Student: The target is an aspartyl protease from an unclassified Nitrososphaerota, possibly just one domain of it: MVMAMPLKMRGDTFFVECKLGGANKLDLLGVIDSGSSVSFLSETACERAKLKYKGSENKFMCIHGKGHRKIDARCYRGVIVVGTKAGSGTVYALDVRPTVNGMRVDAVLGRDILRHFRVTLDWREGTGWLEE

The starting binder is a nanobody, numbered sequentially along its chain: QVKLQQSGGGLVQPGGSLRLSCAASESTFEFFDKGWYRQAPGNQRELVATIRFGGSTNYADSVKGRFTISRDNAKNTVYLQMNNLEPGDTAVYYCNLRVLGWDGRIDNYWGQGTQVTVSS

Predicted structure:
């Protein structure tokens, strides 16, 4: 069975509830970010879920209008669940929990996850969907 | 990394029953798709049954109505109940855990195999 998962809109940004699995399981709020090629988790979420730490990797970070630079991103292995899709792999940690339109989030869902869905964003109606 | 330990199996007469078990050393077991496959000598490994993370099941036509896949997420274990066994069910049975990598790779983990022999 394929289900459409509703997105929540606050301000100009769309959010989705997701789950993170390690030795502990967490419910998280993630922001939809089609401008990012990869997804990120907060370091706090990685620690709370007790994901396996896998070391650091140099990641290319784009600072809008200021250029690109490599940073050492802490890497973990875990499972992220969006709707009925569960996927594993290496996840990259942000060292802070971003605040987006007054919402503190623990996940940024980039194209590595989003490309598995039909993504609908409708700012005029304030609605959106992930369809599997 | 993910270790699967199979148990069950053995020799039974036609019409008999067996229950196979496969215990995983993976705390995220719940989120994996689980399956049972079998391979007879000289044949390719074939799908027997699957149970998805969400609970939906699928069976090979040759075993429908006779075999039942189930799981116990608390015990990180997947089972195959085999009833009304036939000589054609003779094979080595393998359990499988499968999960999508968000990068498009699929990670598969296989158990060591359990012999099932159906003969009079």
């Amino acid at each position: 069975m394929v289900m459409a998962m509703p997105l929540k809109m606050r301000g100009d940004t769309f959010f989705v509830e997701c789950k993170l699995g390690g030795a502990n399981k967490l419910d998280l709020l993630g922001v939809i970010d089609s401008g990012s090629s990869v997804s990120f988790l907060s370091e706090t979420a990685c620690e709370r879920a007790k994901l396996k730490y896998k070391g650091s990797e140099n990641k290319f970070m784009c600072i809008h209008g200021k250029g690109h630079r490599k940073i050492d991103a802490r890497c973990y292995r875990g499972v992220i669940v969006v709707g009925t899709k569960a996927g594993s792999g290496t996840v990259y940690a942000l060292d802070v929990r971003p605040t987006v339109n007054g919402m503190r989030v623990d996940a940024v869902l980039g194209r590595d996850i989003l490309r598995h869905f039909r993504v609908t964003l409708d700012w005029r109606e304030g609605t959106g969907w992930l369809e599997e | 990394q993910v270790k699967l330990q199979q148990s069950g199996g053995g020799l039974v007469q036609p019409g008999g029953s067996l229950r196979l078990s496969c215990a995983a050393s993976e705390s995220t077991f719940e989120f994996f798709d689980k399956g049972w496959y079998r391979q007879a000598p000289g044949n390719q490994r074939e799908l027997v049954a699957t149970i998805r993370f969400g609970g939906s099941t699928n069976y090979a036509d040759s075993v429908k109505g006779r075999f039942t896949i189930s799981r116990d997420n608390a015990k990180n274990t997947v089972y195959l109940q085999m009833n009304n066994l036939e000589p054609g069910d003779t094979a080595v049975y393998y359990c499988n855990l499968r999960v999508l990598g968000w990068d498009g790779r699929i990670d598969n983990y296989w158990g060591q195999g359990t012999q099932v022999t159906v003969s009079s």

How does it sit?

Tutor: Every structure and binding outcome here is computed, and none is measured. The binder's CDR1 lies against target G21, G22, K25 and V79, while F53 in CDR2 rests on target V81 and A86. CDR3 hydrogen-bonds to the strand carrying target S88, and its W102 reaches between the target's strands and a helix.

Student: What does S27D do? In CDR1, S27 hydrogen-bonds to the target's G22 backbone and, through its own backbone, to target K25.

Tutor: Predicted binding is about unchanged. D27 keeps the K25 bond and trades the G22 bond for contact with target A23, so the serine seems dispensable. The starting design remains the parent sequence.

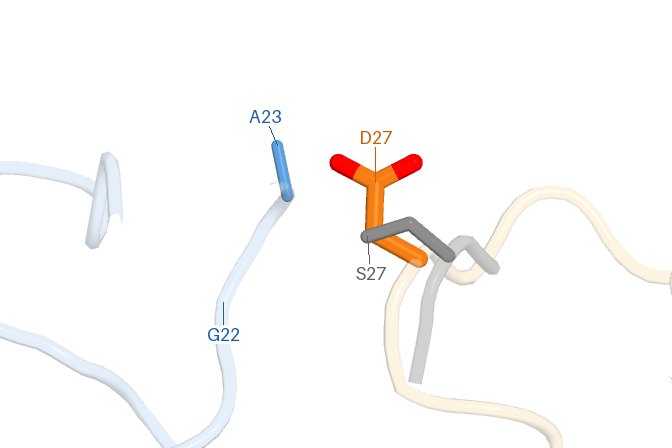
S27D near target G22 and A23, with the old side chain gray, the new one orange and target residues blue. Throughout, dashed lines are the polar contacts of just the one model drawn; the text counts only contacts that most of the models share.

Student: What about G101S with W102V in CDR3? G101 grazes target S88. W102 packs against target I80, K85, G87, I113 and H116, and hydrogen-bonds with G87, S88, R115 and H116.

Tutor: The modelled interaction gets weaker, with no reliable pose. Valine may be too small to replace the tryptophan, though G101S could also contribute.

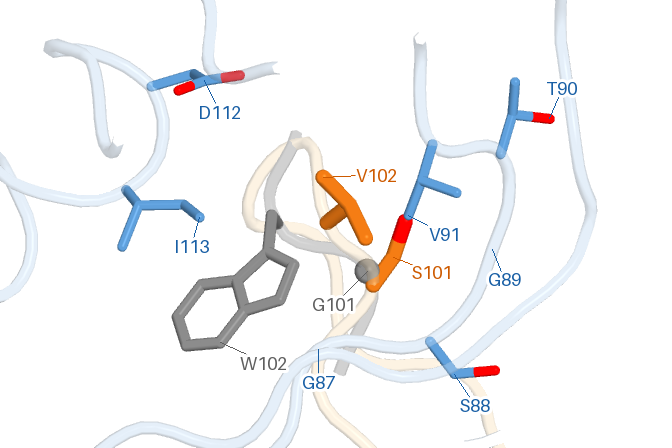
W102V and G101S near target G87, S88 and I113.

Student: And W102K alone, at that same site?

Tutor: It is predicted to bind more weakly, and its placement is uncertain. A flexible, charged lysine probably suits this largely nonpolar patch less than a broad ring does.

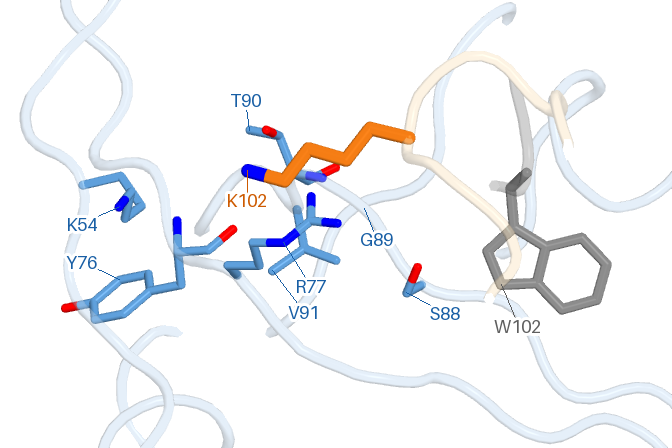
W102K laid onto the parent's pose, near target Y76, R77 and S88.

Student: How about T28S with D103M? T28 in CDR1 touches target G21, G22 and V79, while D103 in CDR3 only brushes target R115.

Tutor: Predicted binding weakens, and no convincing pose emerges. The pair removes a methyl group and a negative charge, but their effects cannot be separated.

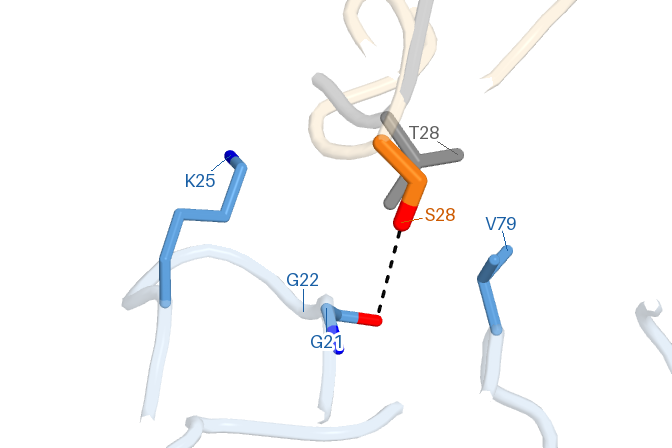
T28S near target G21, G22, K25 and V79.

Student: F31 in CDR1 lies on target K25, V79 and V81. What happens with F31I?

Tutor: The modelled interaction gets weaker and the pose becomes unreliable. Isoleucine is still hydrophobic, so the flat ring's shape probably matters on this strand surface.

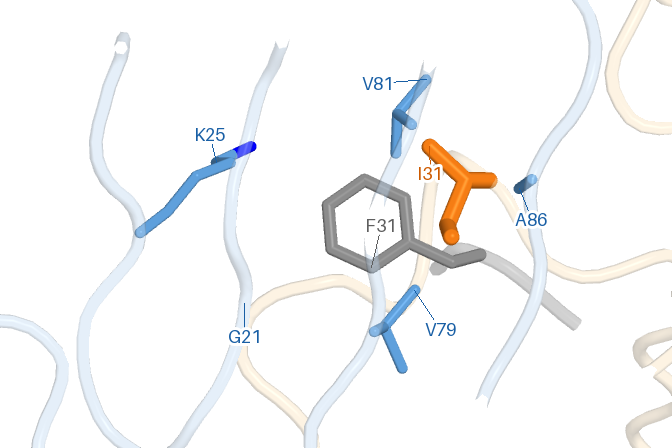
F31I near target K25, V79 and V81.

Student: Suppose T28S comes with F53Y, changing both the threonine beside target G21, G22 and V79 and the ring on target V81 and A86?

Tutor: This design is predicted to bind more tightly and becomes the parent sequence. Y53 keeps the same partners. S28 leaves V79 but gains a backbone hydrogen bond with target G22, while binder E26 and S27 shift onto target A23. The resettled loop or the added hydroxyl may help, but neither mutation is isolated.

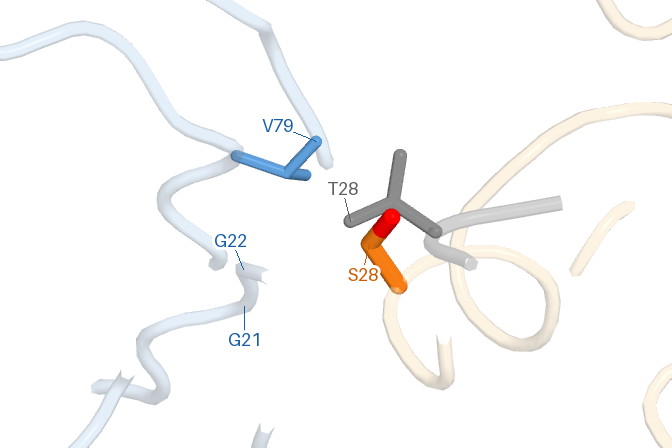
T28S near target G21, G22 and V79.

Student: What of E30Y with F31L in CDR1? E30 forms a salt bridge with target K25, and F31 now covers target K19, G21, K25, V79 and V81.

Tutor: The modelled interaction gets much weaker, leaving no trustworthy pose. Losing both the charge pair and the ring at 31 plausibly loosens CDR1.

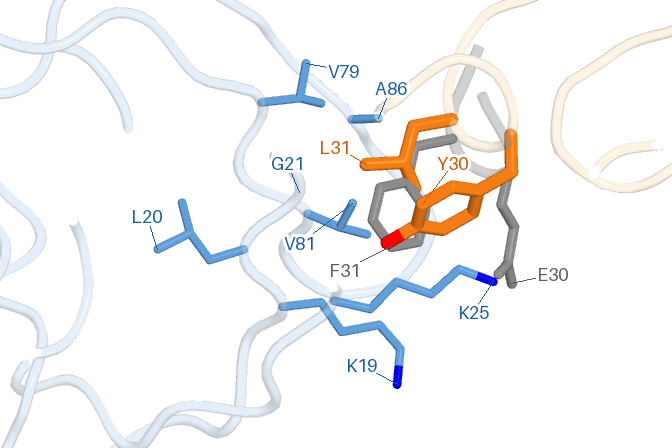
F31L and E30Y near target K19, K25, V79 and V81.

Student: And W102Q with R105D? W102 fills its site, now including target F117, and R105 in CDR3 sits near the like-charged target R77.

Tutor: Predicted binding is far weaker, without a dependable pose. Aspartate might complement R77, but any benefit is probably swamped by losing the tryptophan's packing.

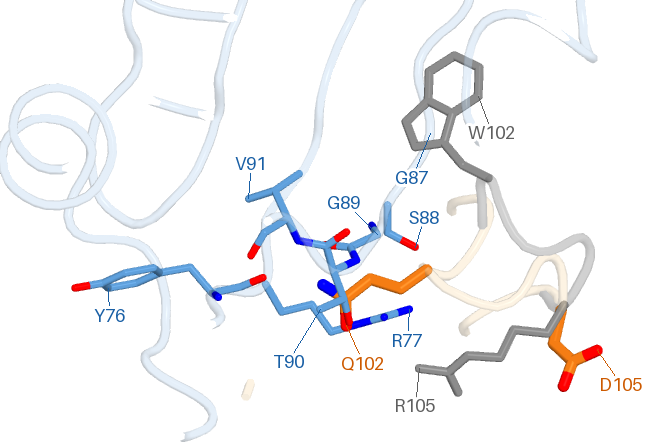
W102Q and R105D laid onto the parent's pose, near target R77, G87 and S88.

Student: L100 in CDR3 makes a backbone-to-backbone hydrogen bond with target S88. How does L100S fare?

Tutor: The modelled interaction gets stronger, so this becomes the parent sequence. S100 keeps the same bond, and the contacts don't explain the gain. Perhaps a small polar residue suits the loop better than a leucine with nothing on the target to pack against.

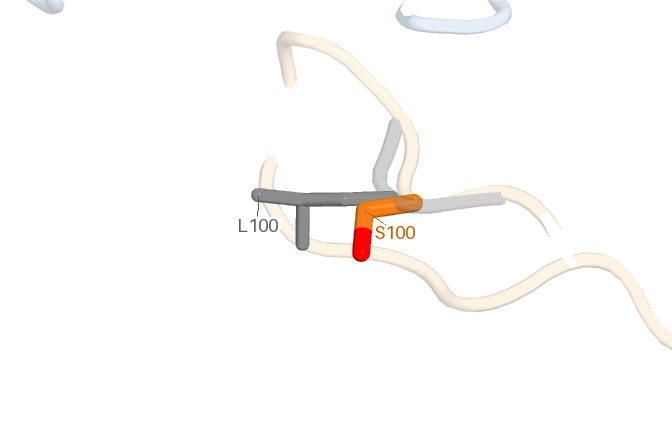
L100S, with no target residue close enough to be drawn.

Student: What about S100R with W102F? S100 holds that S88 bond, and the ring of W102 hydrogen-bonds to target G87 while also touching target V82.

Tutor: The design is predicted to bind more weakly. The backbone bonds to S88 survive, and F102 still touches target I80 and I113, but it loses the G87 bond and the packing on V82, K85, H116 and F117. Phenylalanine is smaller and lacks the ring NH, a likely cause, though arginine may share the blame.

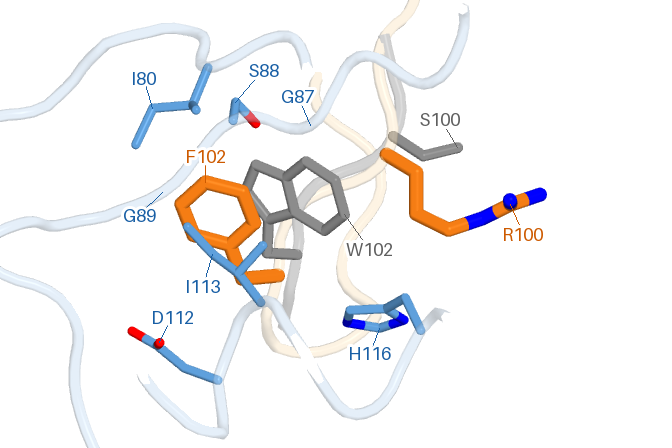
W102F and S100R near target I80, G87, S88, I113 and H116.

Student: And W102F with F32N, where F32 in CDR1 leans on target V79?

Tutor: Here the modelled interaction gets much weaker, and the binder cannot be placed confidently. W102F retains a pose alongside S100R, which suggests that making position 32 polar carries its own cost.

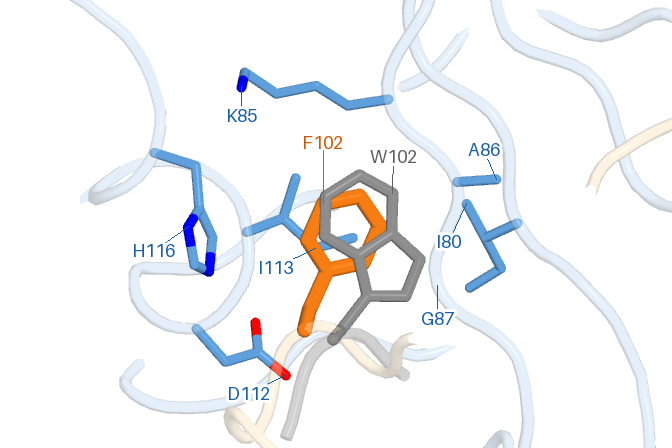
W102F near target I80, G87, I113 and H116.

Student: What do E26K and S27K do? E26 touches target G22 and A23. S27 shares a backbone bond with A23 and touches target N24 and K25.

Tutor: Predicted binding hardly moves, and the parent sequence stays. Both lysines keep those contacts, and binder S28 adds a hydrogen bond to target G22. This edge of CDR1 seems tolerant of charge, perhaps because it relies on its backbone.

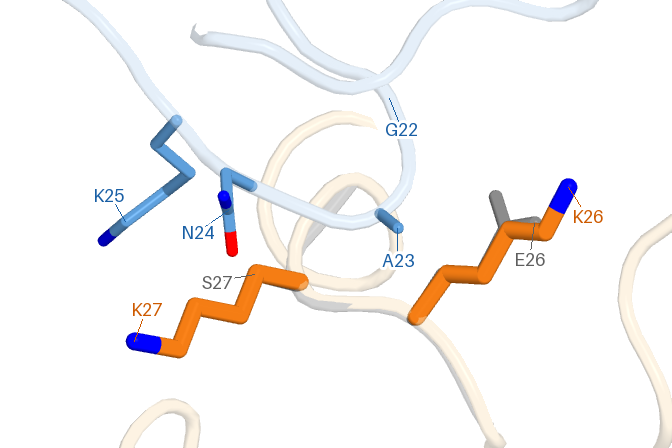
S27K and E26K near target G22, A23, N24 and K25.

Student: How about F31L alone, replacing the ring across target K19, G21, K25, V79 and V81?

Tutor: It is predicted to bind far more weakly. L31 keeps K25, V79 and V81 but no longer reaches K19 or G21, and binder S27 slips off target N24 and K25. As with isoleucine, an aliphatic side chain seems unable to stand in for the ring.

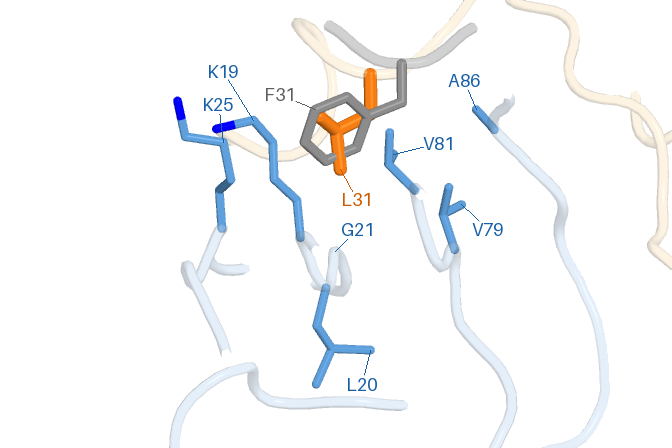
F31L near target K19, G21, K25, V79 and V81.

Student: What about S28T with W102L? S28 touches target G21 and shares a backbone bond with G22, while W102 spans the strands and helix.

Tutor: The modelled interaction gets much weaker. T28 regains target V79 but drops the G22 bond. L102 still reaches target I113, yet loses I80, V82, K85, H116 and F117. The underfilled site is the likelier cause, given the other designs that replace W102.

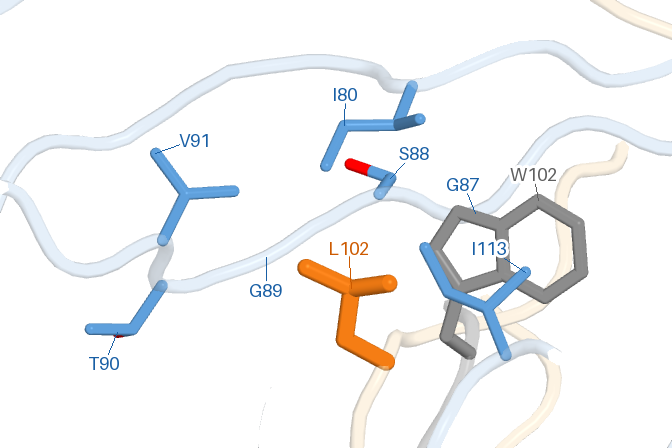
W102L near target I80, G87, S88 and I113.

Student: And S28T with D33P? S28 sits at target G21 and G22, and D33 in CDR1 has no lasting target contact.

Tutor: This one is predicted to bind more tightly and becomes the parent sequence. T28 touches target G21 and V79, and binder F32 spreads onto target A86 and G87. P33 makes no steady contact, but may stiffen the loop and position F32. That is only an inference, since both mutations come together.

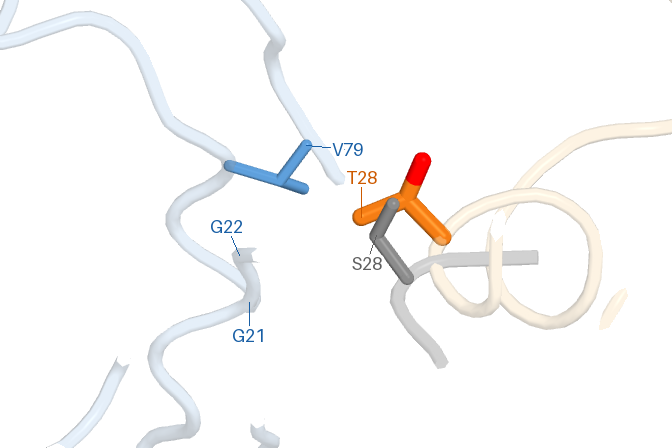
S28T near target G21, G22 and V79.

Student: What happens with F32V and Y53T? F32 covers target V79, A86, G87 and S88, and Y53 rests on target V81.

Tutor: Predicted binding becomes far weaker, and no firm pose remains. The shorter side chains probably leave this surface uncovered, though either could dominate the loss.

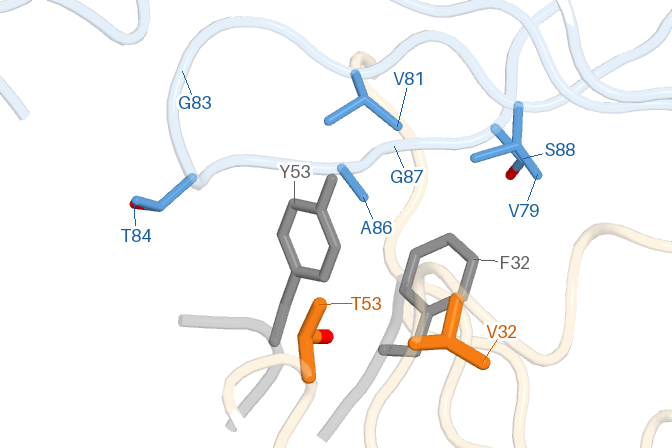
F32V and Y53T near target V79, V81, A86 and G87.

Student: Which design comes out best overall?

Tutor: The one carrying D33P, F53Y and L100S, with position 28 back to threonine: QVKLQQSGGGLVQPGGSLRLSCAASESTFEFFPKGWYRQAPGNQRELVATIRYGGSTNYADSVKGRFTISRDNAKNTVYLQMNNLEPGDTAVYYCNLRVSGWDGRIDNYWGQGTQVTVSS

It is predicted to bind far more tightly than the starting design, with moderate confidence in the interface. In this model, S100 also hydrogen-bonds to the target's A86 backbone, and W102 to that of target I80.

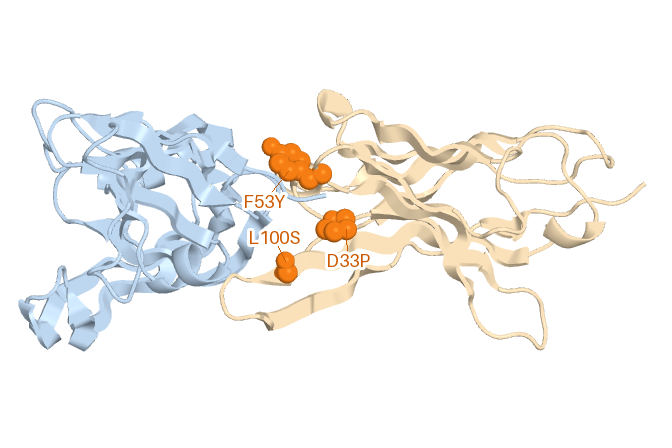
The final complex, with the target pale blue, the binder pale orange and side chains that differ from the start as orange spheres.

Student: So what does this target want from a binder?

Tutor: The predictions favor tryptophan at binder position 102, filling the space around target I80, V82, I113, H116 and F117, and phenylalanine at 31, over target K25, V79 and V81. They also favor aromatic rings at 32 and 53, though that evidence comes from paired mutations, as does the case for proline at 33 and for E30 opposite target K25. Serine is preferred to leucine at 100, whose backbone pairs with target S88. Positions 26 and 27 tolerate charge, and the choice of serine or threonine at 28 is unresolved. Above all, the predictions argue against replacing the interface rings with smaller, aliphatic or polar side chains.